Side-chain swaps in a minibinder against a LysR-family regulator

The starting design is a 71-residue minibinder that lays its first strand alongside a strand of the target and rests its helix against neighbouring target helices. The target is a LysR-family DNA-binding transcriptional regulator from Bacillota, possibly a single domain of it. All structures and outcomes described here come from computation, and none has been measured.

Target sequence: MKIGFEVFLVVCEEMSVTRAARRLFITQQAVSDHIRRLEEKYGISLFQRKPDFHLTAEGEIMRSSLQQMKIMERNMERTLSFYSKGSMGNFTVGISTSRAPIILPLVLPEFSQEFPLVHVSFDEEDTQILEDRLRQGNIDLFIGVNTTPDDNFEIHTIAYDEIMLVIPETLLEQYFSADQVNAMKGTADLRDFTEIPFVLPNFTTGKVSHVIQEYLASHHIQLNVQYNISDSETQIDICSAGRCAAICPRMLLGYVDQNNRLSGANVQLRVFSLKDIWEKLSIDLVIHKGVVYPPYVIRFMELVKEKIGTPMH

Starting design: MITYFKNFDVPDDPDAYRVALRRAEKTLAGMSAALLDNGFSRVEGEPDVVEVERRDGRVRYRYRFIFRLTQ

Binder Met1, Thr3 and Phe5 form backbone hydrogen bonds along the target's Val120, Phe122 and Glu124. Binder Ile2, Met31, Ala34, Leu35 and Phe40 cover a largely nonpolar surface around the target's Pro101 to Pro109, while binder Lys6 and Lys26 meet acidic residues. Each variant applies its swaps to the baseline, the best design so far, which is initially the starting design.

(1) Swapping methionine 1 to phenylalanine and threonine 3 to tyrosine lowers predicted affinity. Phe1 lies against the target's His119 as methionine did. Tyr3 keeps the strand pairing and leans on the target's Ser121, but loses threonine's hydrogen bond to His119. That loss may be the cost, although the swaps are not separated.

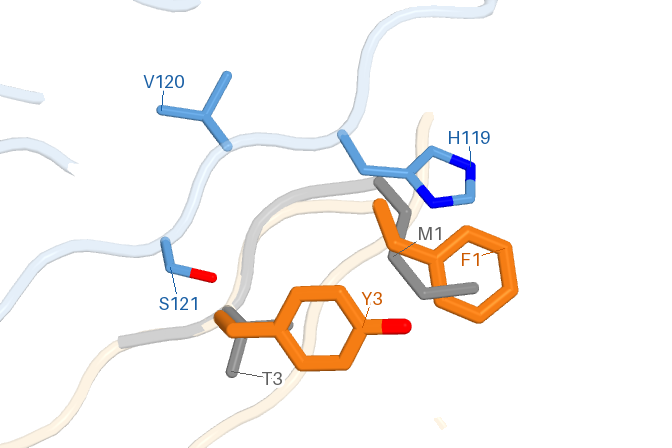
Threonine 3 to tyrosine and methionine 1 to phenylalanine near target His119, Val120 and Ser121, with old side chains gray, new ones orange and target residues blue. Only one of the repeated predictions is pictured each time, with dashes for its possible hydrogen bonds; the discussion ignores those that don't recur across predictions.

(2) With alanine 34 to leucine and arginine 62 to lysine, predicted binding is essentially unchanged. On the helix, Leu34 meets the same target residue as alanine, Pro105. On the third strand, Arg62 only grazed the target's Asp123, and Lys62 sits near the like-charged Arg133. Binder Asn7 gains a hydrogen bond to the backbone of target Glu124, without evident net benefit.

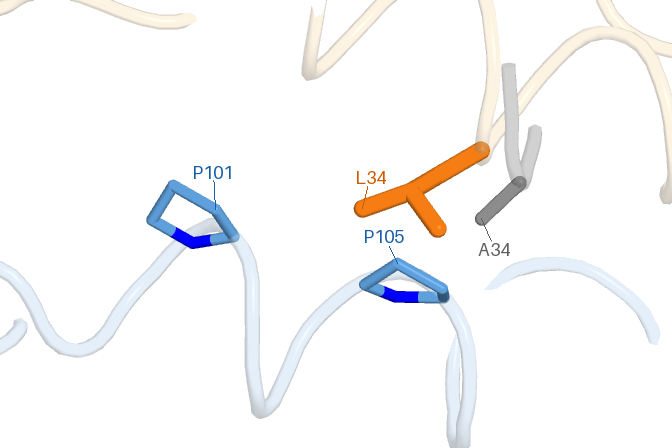
Alanine 34 to leucine beside target Pro101 and Pro105.

(3) The variant combining methionine 1 to leucine, threonine 3 to isoleucine and arginine 62 to glutamate is expected to be a much weaker binder. Leu1 preserves methionine's contacts. Ile3 is branched like threonine but has no hydroxyl, so the bond to target His119 again disappears. Glu62 finds no stable partner, and its charge may be unwelcome near the target's Asp123.

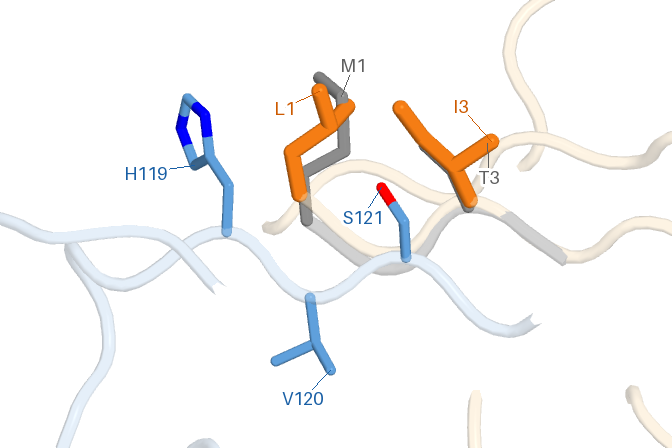
Threonine 3 to isoleucine and methionine 1 to leucine by target His119, Val120 and Ser121.

(4) When tyrosine 4 goes to leucine, phenylalanine 5 to isoleucine and methionine 31 to tyrosine, the modelled interaction gets weaker. Tyr4 rested on the target's Ala100 and Glu124 and hydrogen-bonded to the latter, whereas Leu4 merely brushes Ala100 and Phe122. Ile5 keeps the backbone pairing, and Tyr31 adds contact with target Ala100, while binder Arg23 leaves target Thr234. Losing Tyr4 is a plausible cause.

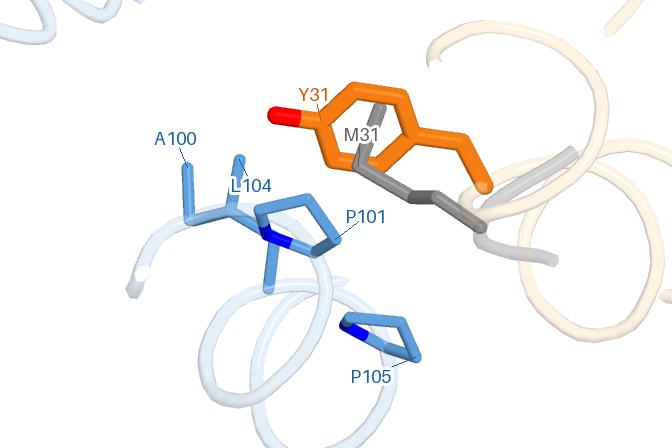
Methionine 31 to tyrosine among target Ala100, Pro101, Leu104 and Pro105.

(5) Phenylalanine 5 to tyrosine, together with glycine 30 to serine, leaves predicted affinity about level. Position 5 bonds to the target's Phe122 and Glu124 through its backbone, which an added ring hydroxyl does not disturb. Ser30, on the helix, comes only just within reach of target Gln258.

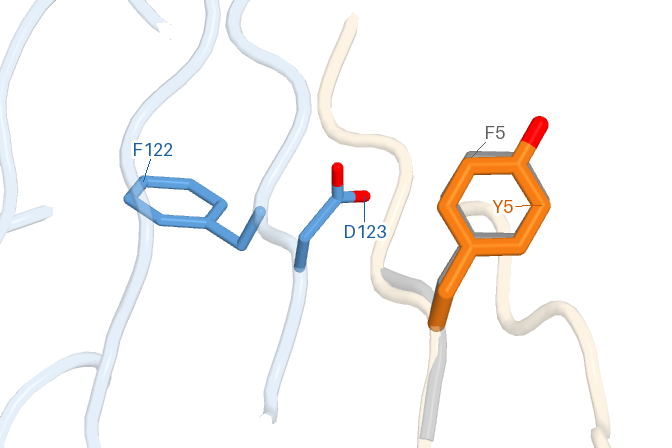
Phenylalanine 5 to tyrosine alongside target Phe122 and Asp123.

(6) Swapping leucine 35 to methionine and leucine 69 to tyrosine makes little difference to the modelled interaction. Met35 retains the target's Pro105 and extends to Leu108. Tyr69, late in the third strand, covers target Ser112 and Gln113 just as leucine did. Both sites appear to tolerate another sizeable, mostly nonpolar side chain.

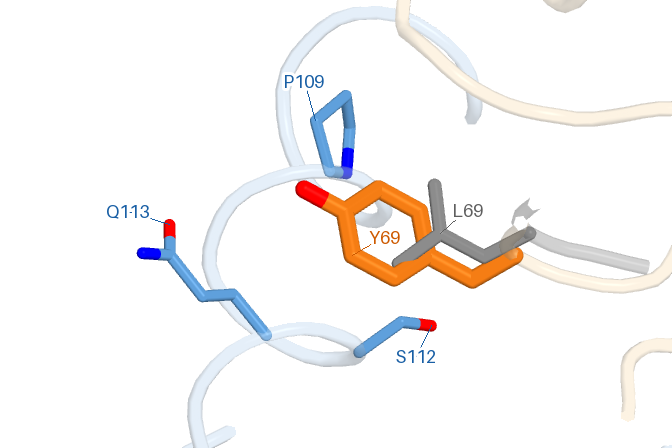
Leucine 69 to tyrosine near target Pro109, Ser112 and Gln113.

(7) For methionine 1 to valine, arginine 55 to asparagine and leucine 69 to histidine, predicted binding is weaker. Val1 keeps the existing contacts, and position 55, on the second strand, has no lasting target contact in either form. The visible loss is at His69, which leaves target Gln113 and only skims Ser112, suggesting that it covers this edge less well than leucine.

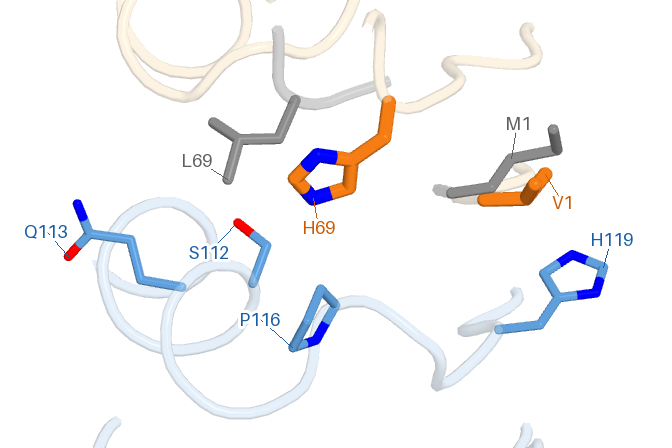
Methionine 1 to valine and leucine 69 to histidine, with target Ser112, Gln113, Pro116 and His119.

(8) Changing tyrosine 4 to leucine, arginine 23 to glutamine and leucine 69 to serine gives lower predicted affinity. Leu4 settles against target Phe122 but again cannot hydrogen-bond to Glu124. On the helix, Gln23 trades arginine's packing against target Thr234 for glancing contacts, and the small Ser69 loses its hold on the target. Any of these losses could contribute.

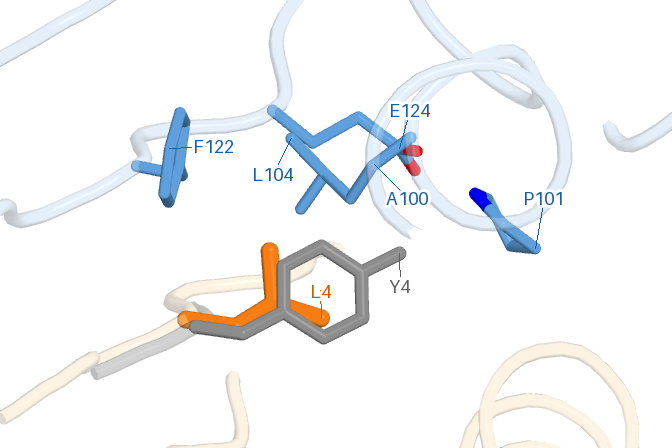
Tyrosine 4 to leucine amid target Ala100, Pro101, Leu104, Phe122 and Glu124.

(9) With alanine 16 to glycine and threonine 27 to serine, the modelled interaction gets much stronger, and this variant becomes the baseline. Neither helix position explains the gain directly: residue 16 stays off the target, and residue 27 only grazes target Glu233 before and after. Elsewhere, binder Arg23 gains salt bridges to the target's Asp231 and Glu233, while Met1 loses its backbone bond to Val120 and Asn38 leaves Pro109. The smaller side chains may let the helix settle differently.

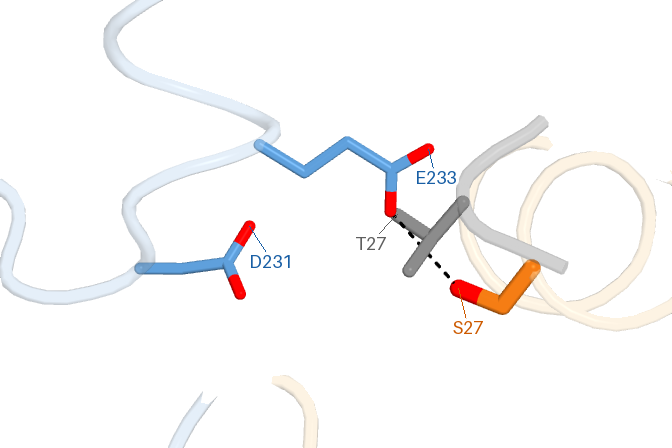
Threonine 27 to serine near target Asp231 and Glu233.

(10) On this baseline, asparagine 38 to arginine and leucine 69 to arginine make predicted binding far weaker. Both arginines gain contacts, hydrogen-bonding to the target backbone at Pro105 and Ser112 respectively. However, binder Arg23 loses its salt bridges to target Glu233 and Asp237. Bulky charged groups on this largely nonpolar side may shift the binder at a cost that outweighs the local gains.

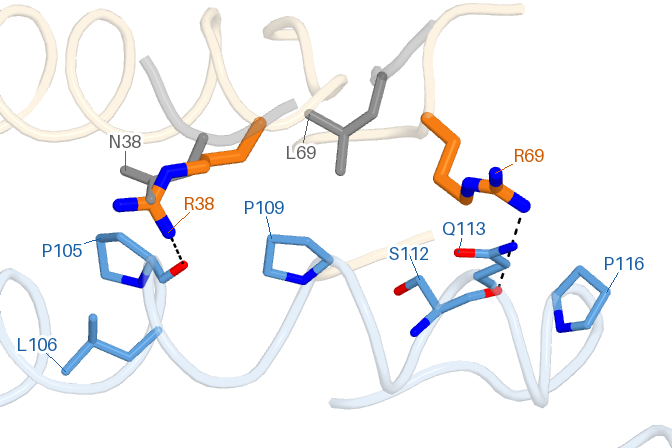
Asparagine 38 to arginine and leucine 69 to arginine near target Pro105, Pro109 and Ser112, with the old binder superimposed on the new pose.

(11) Predicted affinity falls sharply with lysine 6 to glutamine and leucine 35 to valine. Neutral Gln6 still hydrogen-bonds to target Glu124 but cannot form lysine's salt bridges to Glu124 and Glu233. The shorter Val35 leaves target Pro105, and binder Met31 loses Ala100 and Pro105. Charge pairing and nonpolar coverage suffer together, so their shares are uncertain.

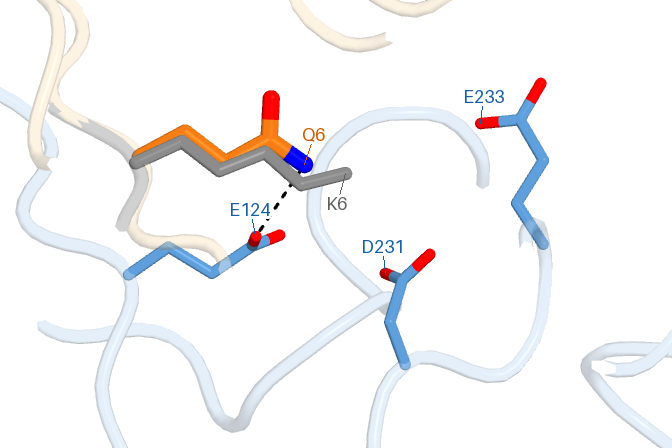
Lysine 6 to glutamine facing target Glu124, Asp231 and Glu233.

(12) A variant carrying phenylalanine 5 to leucine, phenylalanine 40 to leucine and leucine 69 to lysine is expected to be a far weaker binder. Leu5 maintains the strand pairing, and position 69 is marginal before and after. In the loop following the helix, Leu40 keeps target Leu108 and Ser112 but loses Pro109, which an aromatic ring may cover better. Binder Lys6 and Arg23 also lose some contact with acidic target residues.

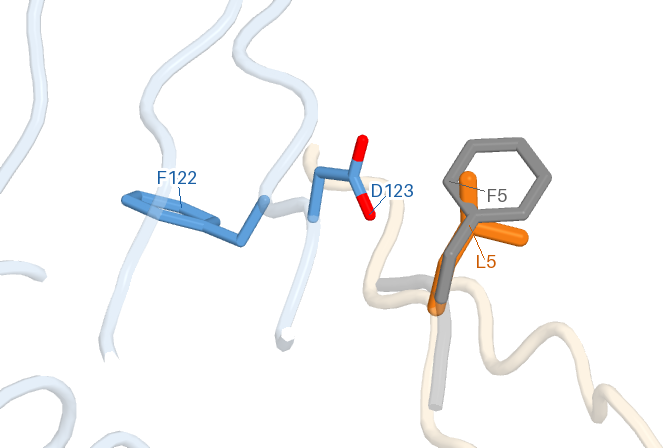
Phenylalanine 5 to leucine alongside target Phe122 and Asp123.

(13) After alanine 34 to leucine, phenylalanine 40 to methionine and arginine 62 to glutamate, the modelled interaction gets much weaker. Leu34 again rests on target Pro105, and Met40, like leucine before it, misses Pro109. In this baseline Arg62 forms salt bridges with the target's Asp123 and Glu125, which glutamate abolishes. Binder Arg23 also loses target Glu233 and Asp237. Since Leu34 was tolerated in variant 2, the other swaps are likelier causes.

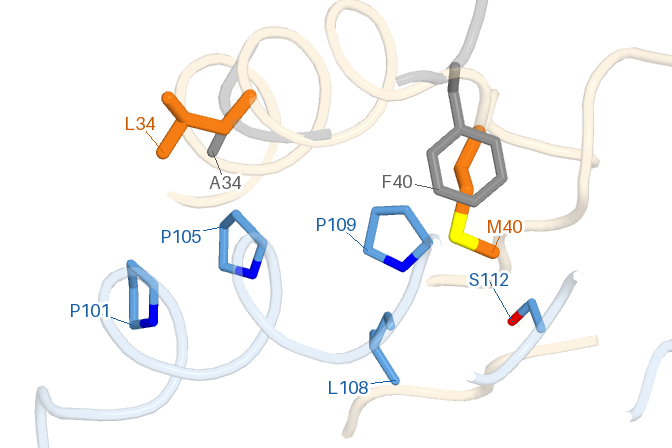
Phenylalanine 40 to methionine and alanine 34 to leucine near target Pro105, Leu108 and Pro109, with the old binder superimposed on the new pose.

(14) With phenylalanine 5 to tyrosine, arginine 23 to leucine and alanine 34 to arginine, predicted binding is stronger, and all three swaps pass into the baseline. Tyr5 preserves the backbone pairing. Alanine 34 met only target Pro105, but arginine also lies along Pro101 and Tyr255 and hydrogen-bonds to Gln258. Its long chain and polar tip may account for the gain, though no variant isolates it. Leu23 gives up arginine's salt bridges to target Asp231, Glu233 and Asp237, so these are evidently dispensable here.

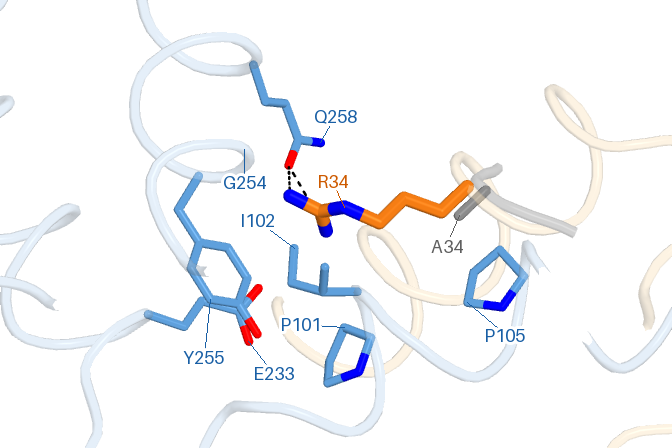
Alanine 34 to arginine among target Pro101, Pro105, Tyr255 and Gln258.

(15) Methionine 31 to glutamate, paired with arginine 60 to lysine, makes predicted affinity much lower. Glu31 keeps target Pro101 but loses Ala100 and Leu104. Binder Arg34 also leaves target Tyr255 and Gln258, and Leu35 leaves Pro105. Lys60, on the third strand, gains a salt bridge to target Glu125, but this probably cannot offset placing a charge on the nonpolar patch.

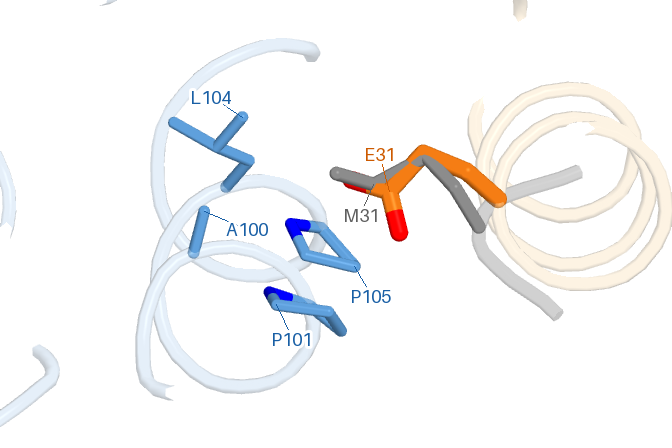
Methionine 31 to glutamate against target Ala100, Pro101, Leu104 and Pro105.

The best design overall is variant 14, which carries Tyr5, Gly16, Leu23, Ser27 and Arg34. Its interface is modelled with confidence, and its predicted binding is far stronger than that of the starting design.

Final design: MITYYKNFDVPDDPDGYRVALRLAEKSLAGMSARLLDNGFSRVEGEPDVVEVERRDGRVRYRYRFIFRLTQ

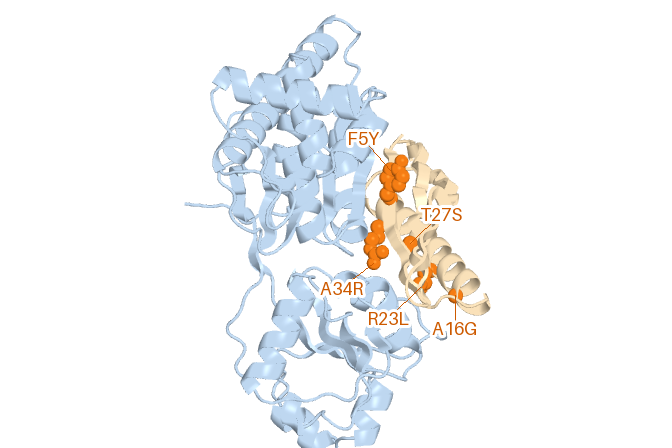
The whole final complex, with the target pale blue, the binder pale orange and side chains that differ from the start as orange spheres.

Because the swaps came in groups, preferences at single positions remain inferences. The predictions favor a binder strand paired with the target's Val120 to Glu124, with threonine at position 3 bonding to His119 and tyrosine at 4 bonding to Glu124. Position 5 works through its backbone and accepts phenylalanine or tyrosine. Over the target's Ala100 to Pro109, they favor substantial nonpolar side chains: the unvaried Ile2, methionine at 31, leucine or methionine at 35 and phenylalanine at 40.

Positive charge is favored at binder positions 6 and 62, facing acidic target residues, and the unvaried Lys26 pairs with target Asp237. The best design also has small residues at 16 and 27, and an arginine at 34 that reaches the target's Tyr255 and Gln258. The predictions argue against glutamate at 31 or 62, removing the charge at 6, shortening residue 35, replacing the rings at 4 and 40, and adding arginines at 38 and 69 together.